Interviewer: What is the target, and where does the binder sit?

Designer: It is subunit IIA of a PTS sugar transporter from Angelakisella massiliensis, or possibly one domain of it. A 65-residue minibinder lies against a largely hydrophobic helical surface and nearby loops. Every structure and outcome here comes from computer prediction, not laboratory measurement.

Interviewer: The target sequence is: MLRDRMTRIHIQTRQRAENWREAIRLAAMPLVEDQSVQLEYVDACIRVVEQEGPYIIFSEGVAVAHARPEDGVLHSSIALLRLVEPVTFDNGRKVRLLFVMAAESARAHLDTLIDVATLCGDTGVQQLLLDAVDAKEMYEIFRDGDI

The starting binder is: MKAILPILRELVEKAEGKDPKDFEELERAFEEVERYVENYDSGSSIEDLIKALYQFEVLLDRINK

The two are predicted to dock like this:
């Protein structure tokens, strides 16, 4: 399921980001580049975090950013950015794994959220993603996983 | 976390007017999701949120079949 909305170029690893806004921009840019979302979607995700805080699904440094389907989603898609140095969100939470998700509808949004939460709620999967050598290995976890 | 609630509420609202017993159960399942989302920073477990989301999905599918 997740692997159908995530391609190899949607997965990145970087040493750091200057701040959480830049982390969201970096994470989402592959979705803009392959026309899964319009550029305005990235700004919409940032505004959601500014107004309501990040989606911290797990206490161990995973966050999900999203906006509404009407905010510029063209195709349901997911991006993942791993940071060696965590970014800190305004609520003080430190994040190393940042997902950006785009869903075409409210139902697609529910389905995607359940899939991401289920995958990242598995502490074994979180550790595999953090320990992966590079983005290729991270992608293989999604491609080859039973999730 | 609170930003998912309007999106999920849309799904509940679209189910209004269907079987009353199913709708009541769906509303309770949404309220359970809402409870975990609003209390997440205060110690609610991610495991409990995942369970609530699955239950919501099951009931949503039941009422919409």
């Amino acid at each position: 399921m997740l692997r159908d909305r995530m391609t190899r170029i949607h997965i990145q690893t970087r040493q750091r980001a200057e701040n959480w806004r830049e982390a969201i921009r970096l994470a989402a840019m592959p979705l803009v580049e392959d026309q899964s979302v319009q550029l305005e979607y990235v700004d919409a995700c940032i505004r959601v975090v500014e107004q309501e805080g990040p989606y911290i699904i797990f206490s161990e440094g995973v966050a999900v950013a999203h906006a509404r389907p009407e905010d510029g989603v063209l195709h349901s898609s997911i991006a993942l950015l791993r940071l060696v140095e965590p970014v800190t969100f305004d609520n003080g939470r430190k994040v190393r794994l940042l997902f950006v998700m785009a869903a075409e509808s409210a139902r697609a949004h529910l389905d995607t959220l359940i899939d991401v939460a289920t995958l990242c709620g598995d502490t074994g999967v979180q550790q595999l993603l953090l320990d992966a050598v590079d983005a290729k290995e991270m992608y293989e976890i999604f491609r080859d996983g039973d999730i | 976390m609170k930003a998912i609630l309007p999106i999920l509420r849309e799904l509940v609202e679209k189910a209004e007017g269907k079987d009353p017993k199913d709708f009541e159960e769906l509303e309770r399942a949404f309220e359970e999701v809402e409870r975990y989302v609003e209390n997440y920073d205060s110690g609610s477990s991610i495991e409990d949120l995942i369970k609530a989301l699955y239950q919501f999905e099951v009931l949503l599918d039941r009422i919409n079949k």

What does Ile4Arg + Ile7Tyr + Ile46Leu + Leu60Phe do?

Designer: It is predicted to bind far worse, and the model cannot place it reliably. Originally, binder Ile4 and Ile7, in helix 1, cover target Tyr55, Leu113, Ala106 and His109, while Ile46 and Leu60, in helix 3, meet target Phe58 and Arg107. Added charge and bulk may disrupt that fit, but no single mutation can be blamed.

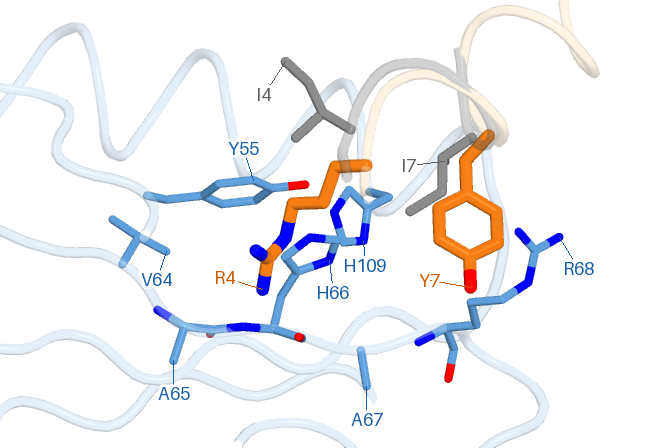
Ile4Arg and Ile7Tyr overlaid on the earlier pose near target Tyr55, His66 and His109, with old side chains gray, new ones orange and target residues blue. Throughout, dashed lines are the polar contacts of just the one model drawn; the text counts only contacts that most of the models share.

Interviewer: And Glu57Gln?

Designer: This candidate is far superior by the score and becomes the best design so far. Binder Glu57, in helix 3, forms a salt bridge with target Arg107 but sits near the similarly charged Asp111. Neutral glutamine hydrogen-bonds to Asp111 and rests against target Leu110 and Ile114. Relieving the repulsion probably outweighs losing the salt bridge and binder Tyr54's hydrogen bond to target Thr118.

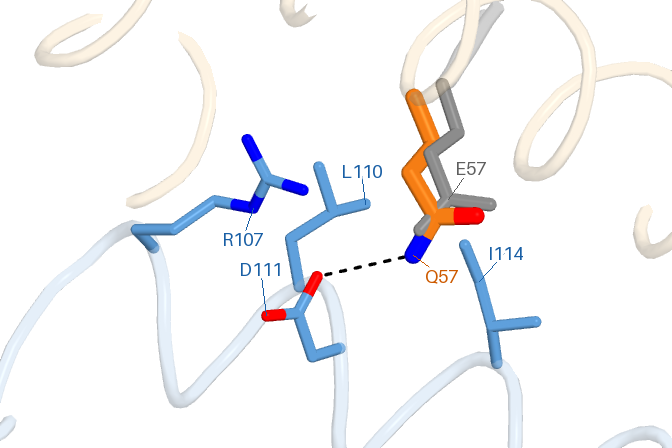
Glu57Gln beside target Arg107, Leu110, Asp111 and Ile114.

Interviewer: Building on that, what about Lys2Arg + Leu53Val?

Designer: Predicted binding is much worse, with no dependable pose. Binder Lys2 only grazes target Glu52, whereas Leu53, in helix 3, lies against target Leu113 and Ile114. Shorter valine may leave a gap there, though the pair doesn't isolate that effect.

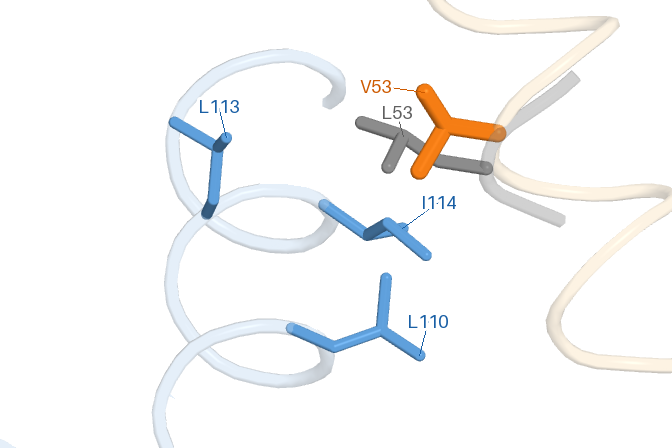
Leu53Val near target Leu110, Leu113 and Ile114.

Interviewer: How does Leu53Glu + Gln57Glu fare?

Designer: It is far inferior by the score, and its placement is uncertain too. It likely puts a charge against target Leu113 and Ile114 while restoring the repulsion from Asp111.

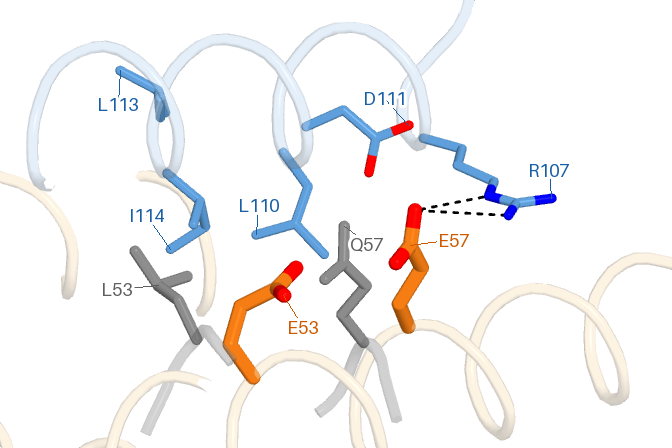
Leu53Glu and Gln57Glu near target Arg107, Asp111, Leu113 and Ile114.

Interviewer: And Leu53Ile alone?

Designer: That is predicted to bind far worse. Isoleucine still touches target Ile114 but loses Leu113, and binder Tyr40 loses its hydrogen bond to the backbone of target Ile57. Isoleucine is just as large as leucine but branches closer to the backbone, so shape seems to matter alongside hydrophobicity.

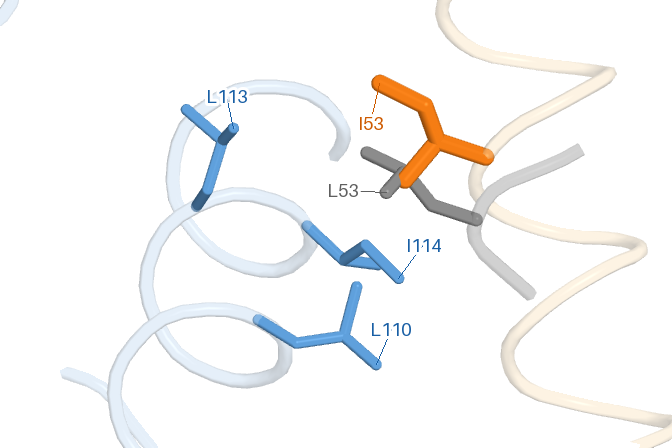
Leu53Ile beside target Leu110, Leu113 and Ile114.

Interviewer: What happens with Ser42Pro?

Designer: The score is about level. The serine, in a binder loop, has no lasting contact. Proline reaches target Ile56 without apparent benefit, so serine stays.

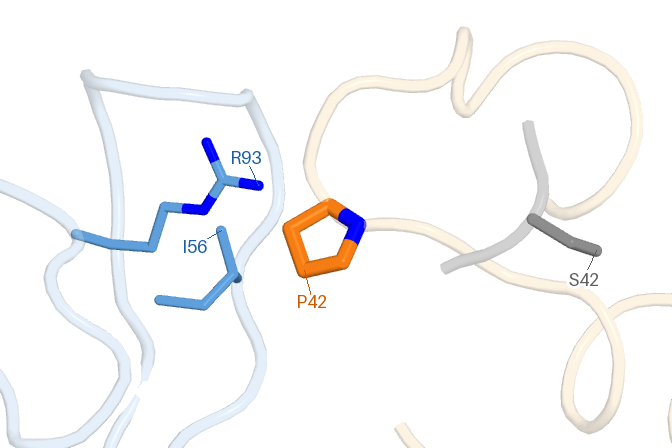
Ser42Pro near target Ile56 and Arg93, with the old binder overlaid on the new pose.

Interviewer: What about Glu10Asp?

Designer: By the score, it is greatly inferior. Either side chain, in binder helix 1, only brushes target Ala106, so the contacts don't explain this. Aspartate generally suits helices less well, which might contribute.

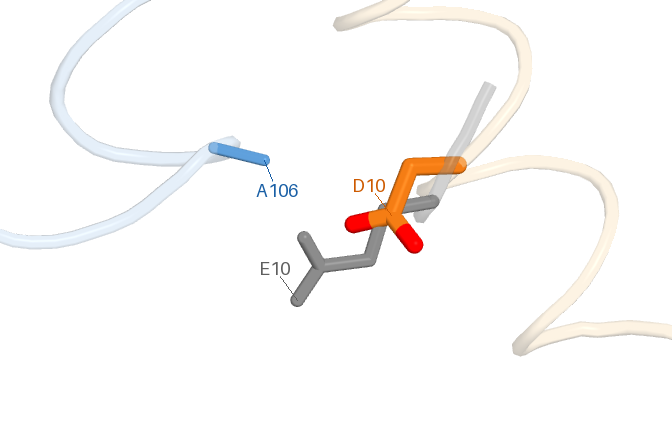
Glu10Asp next to target Ala106.

Interviewer: And Ser44Glu?

Designer: Predicted binding hardly changes, and it isn't kept. Neither residue at this binder loop position holds on to the target. Binder Gln57 slips off target Leu110 at no evident cost.

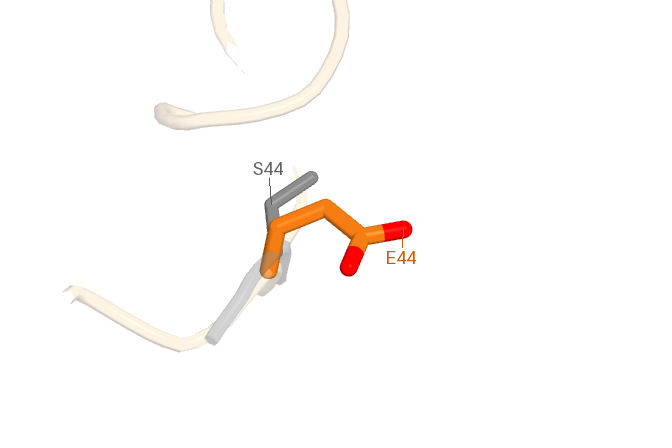
Ser44Glu with the old binder overlaid on the new pose and no target residue close enough to draw.

Interviewer: What comes of Ala3Ile + Ile7Glu + Tyr40His + Leu60Arg?

Designer: It is predicted to bind much worse and has no trustworthy pose. Beforehand, binder Ala3 skims target Val48, Glu52 and His66, and Tyr40 engages target Ile57. Glutamate replaces a hydrophobic contact with target Ala106 and His109, and binder Arg60 would face the positive target Arg107. Either charge could be costly, but the causes can't be separated.

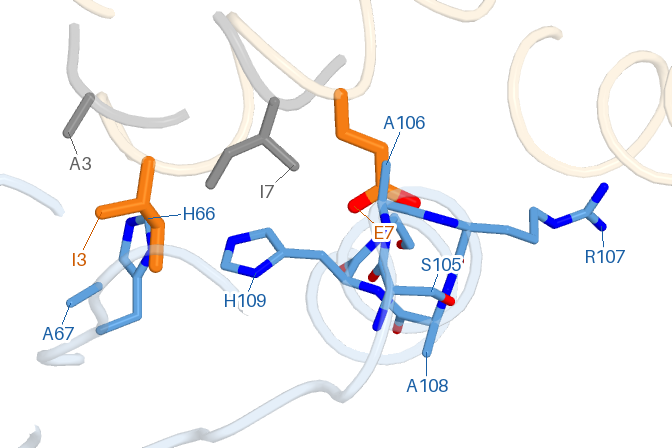
Ile7Glu and Ala3Ile overlaid on the earlier pose near target His66, Ala106 and His109.

Interviewer: How about Ile50Leu + Tyr54Arg?

Designer: This pair is superior by the score, making it the best design so far. In helix 3, binder Ile50 touches only target Ala117, while leucine also reaches Ile114 and Thr118. Binder Tyr54 merely grazes target Ile114, while arginine hydrogen-bonds to Thr118. Fuller packing and the polar link may both help, although Gln57 loses contact with target Leu110.

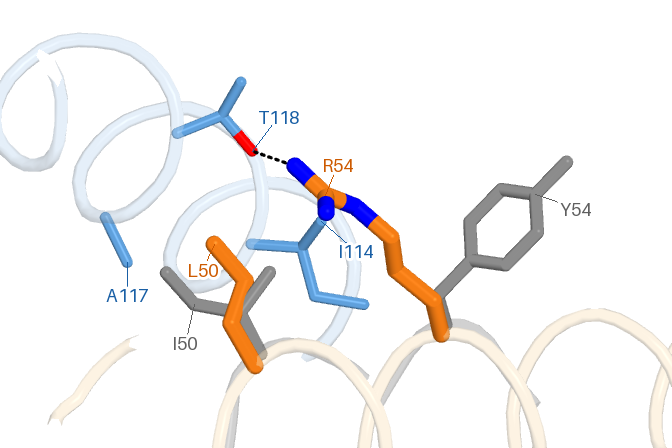
Ile50Leu and Tyr54Arg beside target Ile114, Ala117 and Thr118.

Interviewer: On that design, what does Lys2Arg + Ala3Val + Tyr40Arg + Asp41Gly do?

Designer: It is predicted to bind better, and all four mutations carry forward. At the start of helix 1, Arg2 gains contact with target Glu52, and both it and Val3 make backbone hydrogen bonds to that residue. Where alanine touches target Tyr55, valine nestles against Val48, His66 and Arg68. In the binder loop, Arg40 bonds to the backbone of target Ile57, where tyrosine has been bonding to Ile56. Position 41 makes no steady contact either way.

Binder Met1, Ile7 and Leu53 also gain target Phe58, Pro69 and Leu113, respectively, though Ile4 leaves Tyr55. Better seating of helix 1 is a plausible explanation, with the credit shared.

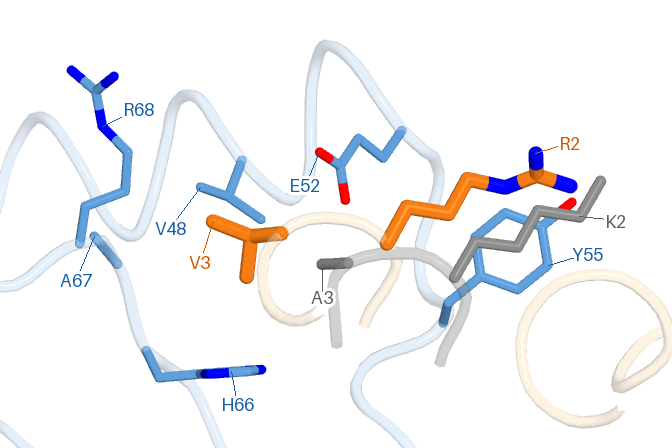
Ala3Val and Lys2Arg near target Val48, Glu52, Tyr55, His66 and Arg68.

Interviewer: And Arg2Phe + Ile46Met?

Designer: The score shows no real difference, so neither is adopted. Phenylalanine still leans on target Glu52, without the backbone hydrogen bond, and methionine covers target Phe58 as isoleucine does. A few peripheral contacts shift, but both positions appear to have some latitude.

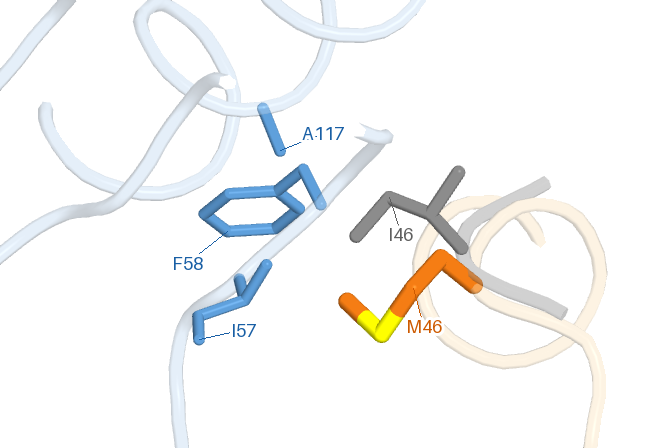
Ile46Met near target Ile57, Phe58 and Ala117.

Interviewer: What about Glu16Arg?

Designer: Predicted binding is essentially unchanged, and glutamate stays. This binder loop position doesn't engage the target with either charge, which probably explains the indifference.

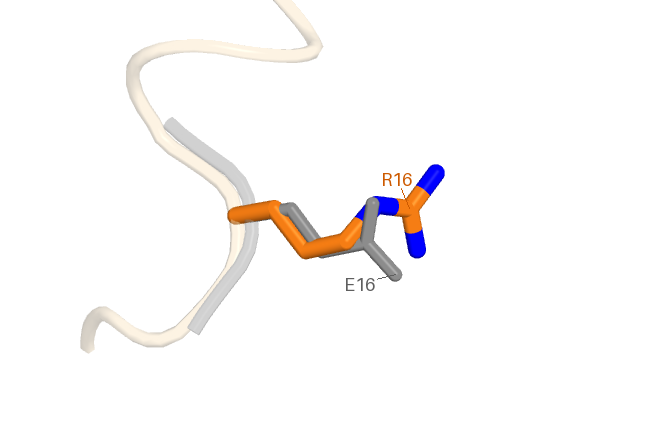
Glu16Arg, with no target residue near enough to draw.

Interviewer: How does Ser42Pro do in this background?

Designer: It is again about even by the score and is left out. This time proline, like serine, finds no steady partner, while binder Arg2 picks up target Tyr55.

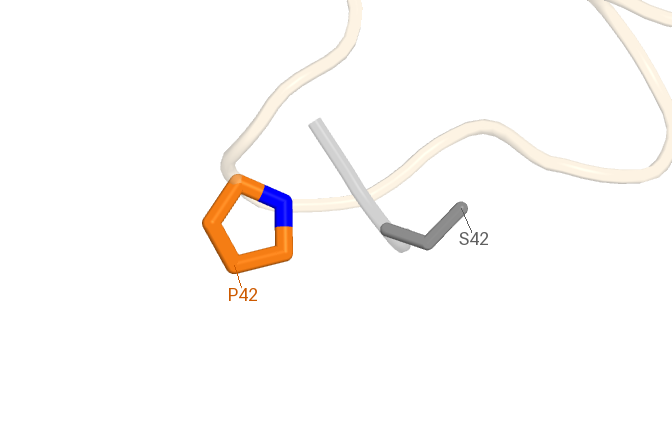
Ser42Pro with the old binder overlaid on the new pose and no target residue within drawing range.

Interviewer: What of Met1Gln + Val3Tyr + Ile7Val + Gln57His?

Designer: That candidate is far inferior by the score. Binder Gln1 trades methionine's packing against target Phe58 and Leu113 for contact with Tyr55 and hydrogen bonds to Glu52 and Ile56. Tyr3 exchanges target Val48 for His109, and the smaller Val7 loses target Arg68 and Pro69. His57 keeps glutamine's contacts and adds a hydrogen bond to target Arg107, while binder Leu50 loses Ile114 and Thr118. The new polar links apparently don't repay the lost packing.

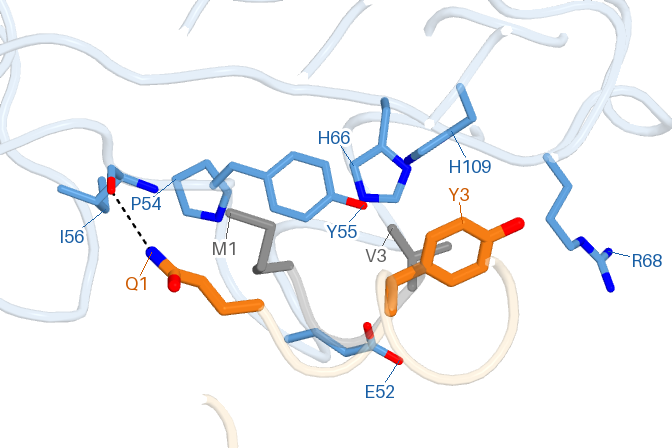
Val3Tyr and Met1Gln near target Glu52, Tyr55, Ile56, His66 and His109.

Interviewer: And Leu11Phe + Arg40Gln + Arg54Tyr + Asp61Ser?

Designer: The prediction is for much worse binding, with no reliable arrangement of the complex. Binder Leu11 fits against target Ala106, Arg107 and Leu110, where phenylalanine may be too bulky. The other mutations replace the binder residues that hydrogen-bond to target Ile57 and Thr118 and form the salt bridge with Arg107. Any of these could matter.

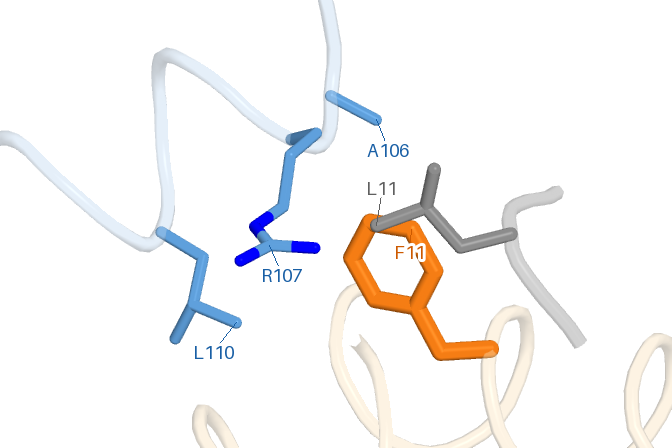
Leu11Phe beside target Ala106, Arg107 and Leu110.

Interviewer: What does Ile7Leu + Arg40Lys + Leu50Ala + Asp61Glu give?

Designer: It is predicted to bind worse. Binder Leu7 loses target Arg68, Lys40 lacks the bond to target Ile57's backbone, and Ala50 retains only target Ala117. Glu61 preserves the salt bridge with target Arg107, but binder Val3 loses its hydrogen bond to Glu52. The combined losses probably outweigh some new contacts elsewhere.

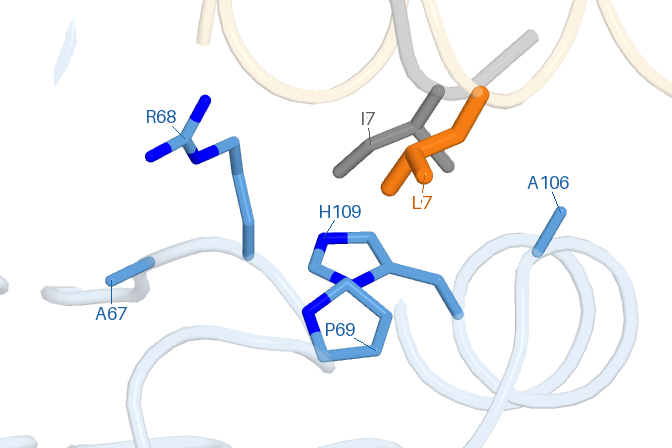
Ile7Leu near target Arg68, Pro69, Ala106 and His109.

Interviewer: Which design is best overall?

Designer: The one carrying Lys2Arg + Ala3Val + Tyr40Arg + Asp41Gly + Ile50Leu + Tyr54Arg + Glu57Gln. It is predicted to bind far better than the starting binder, and its modelled interface is confident.

Its sequence is: MRVILPILRELVEKAEGKDPKDFEELERAFEEVERYVENRGSGSSIEDLLKALRQFQVLLDRINK

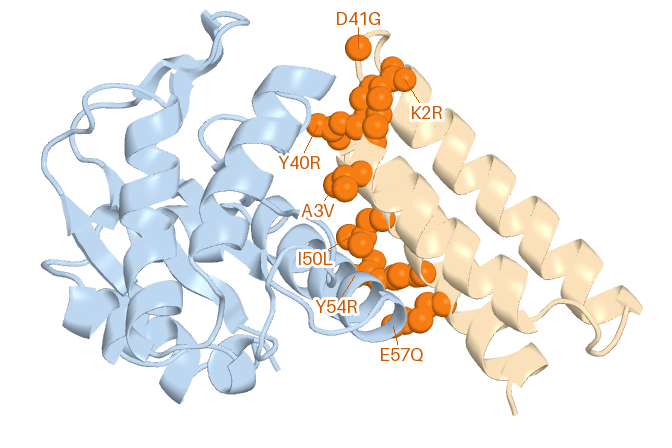
The whole final complex, with the target pale blue, the binder pale orange and side chains that differ from the start as orange spheres.

Interviewer: So what does this target want from a binder?

Designer: The predictions favor closely fitted hydrophobic side chains over target Leu110, Leu113, Ile114 and Ala117, supplied by binder Ile4, Leu8, Leu11, Leu50, Leu53 and Phe56. Binder Met1, Val3, Ile7 and Ile46 extend that packing toward target Val48, Phe58 and Pro69.

Around it, they favor neutral glutamine at binder position 57, facing target Asp111. The best design also has arginines at 40 and 54 for hydrogen bonds, an acid at 61 for target Arg107, and backbone bonds from positions 2 and 3 to target Glu52, though none of these is tested alone. Binder loop positions 16, 42 and 44 tolerate the changes tried.

The predictions argue against an acid beside target Asp111 and, less directly, against charged or undersized side chains on the hydrophobic face. Even conservative swaps need care, since Leu53Ile and Glu10Asp each carry a large predicted cost.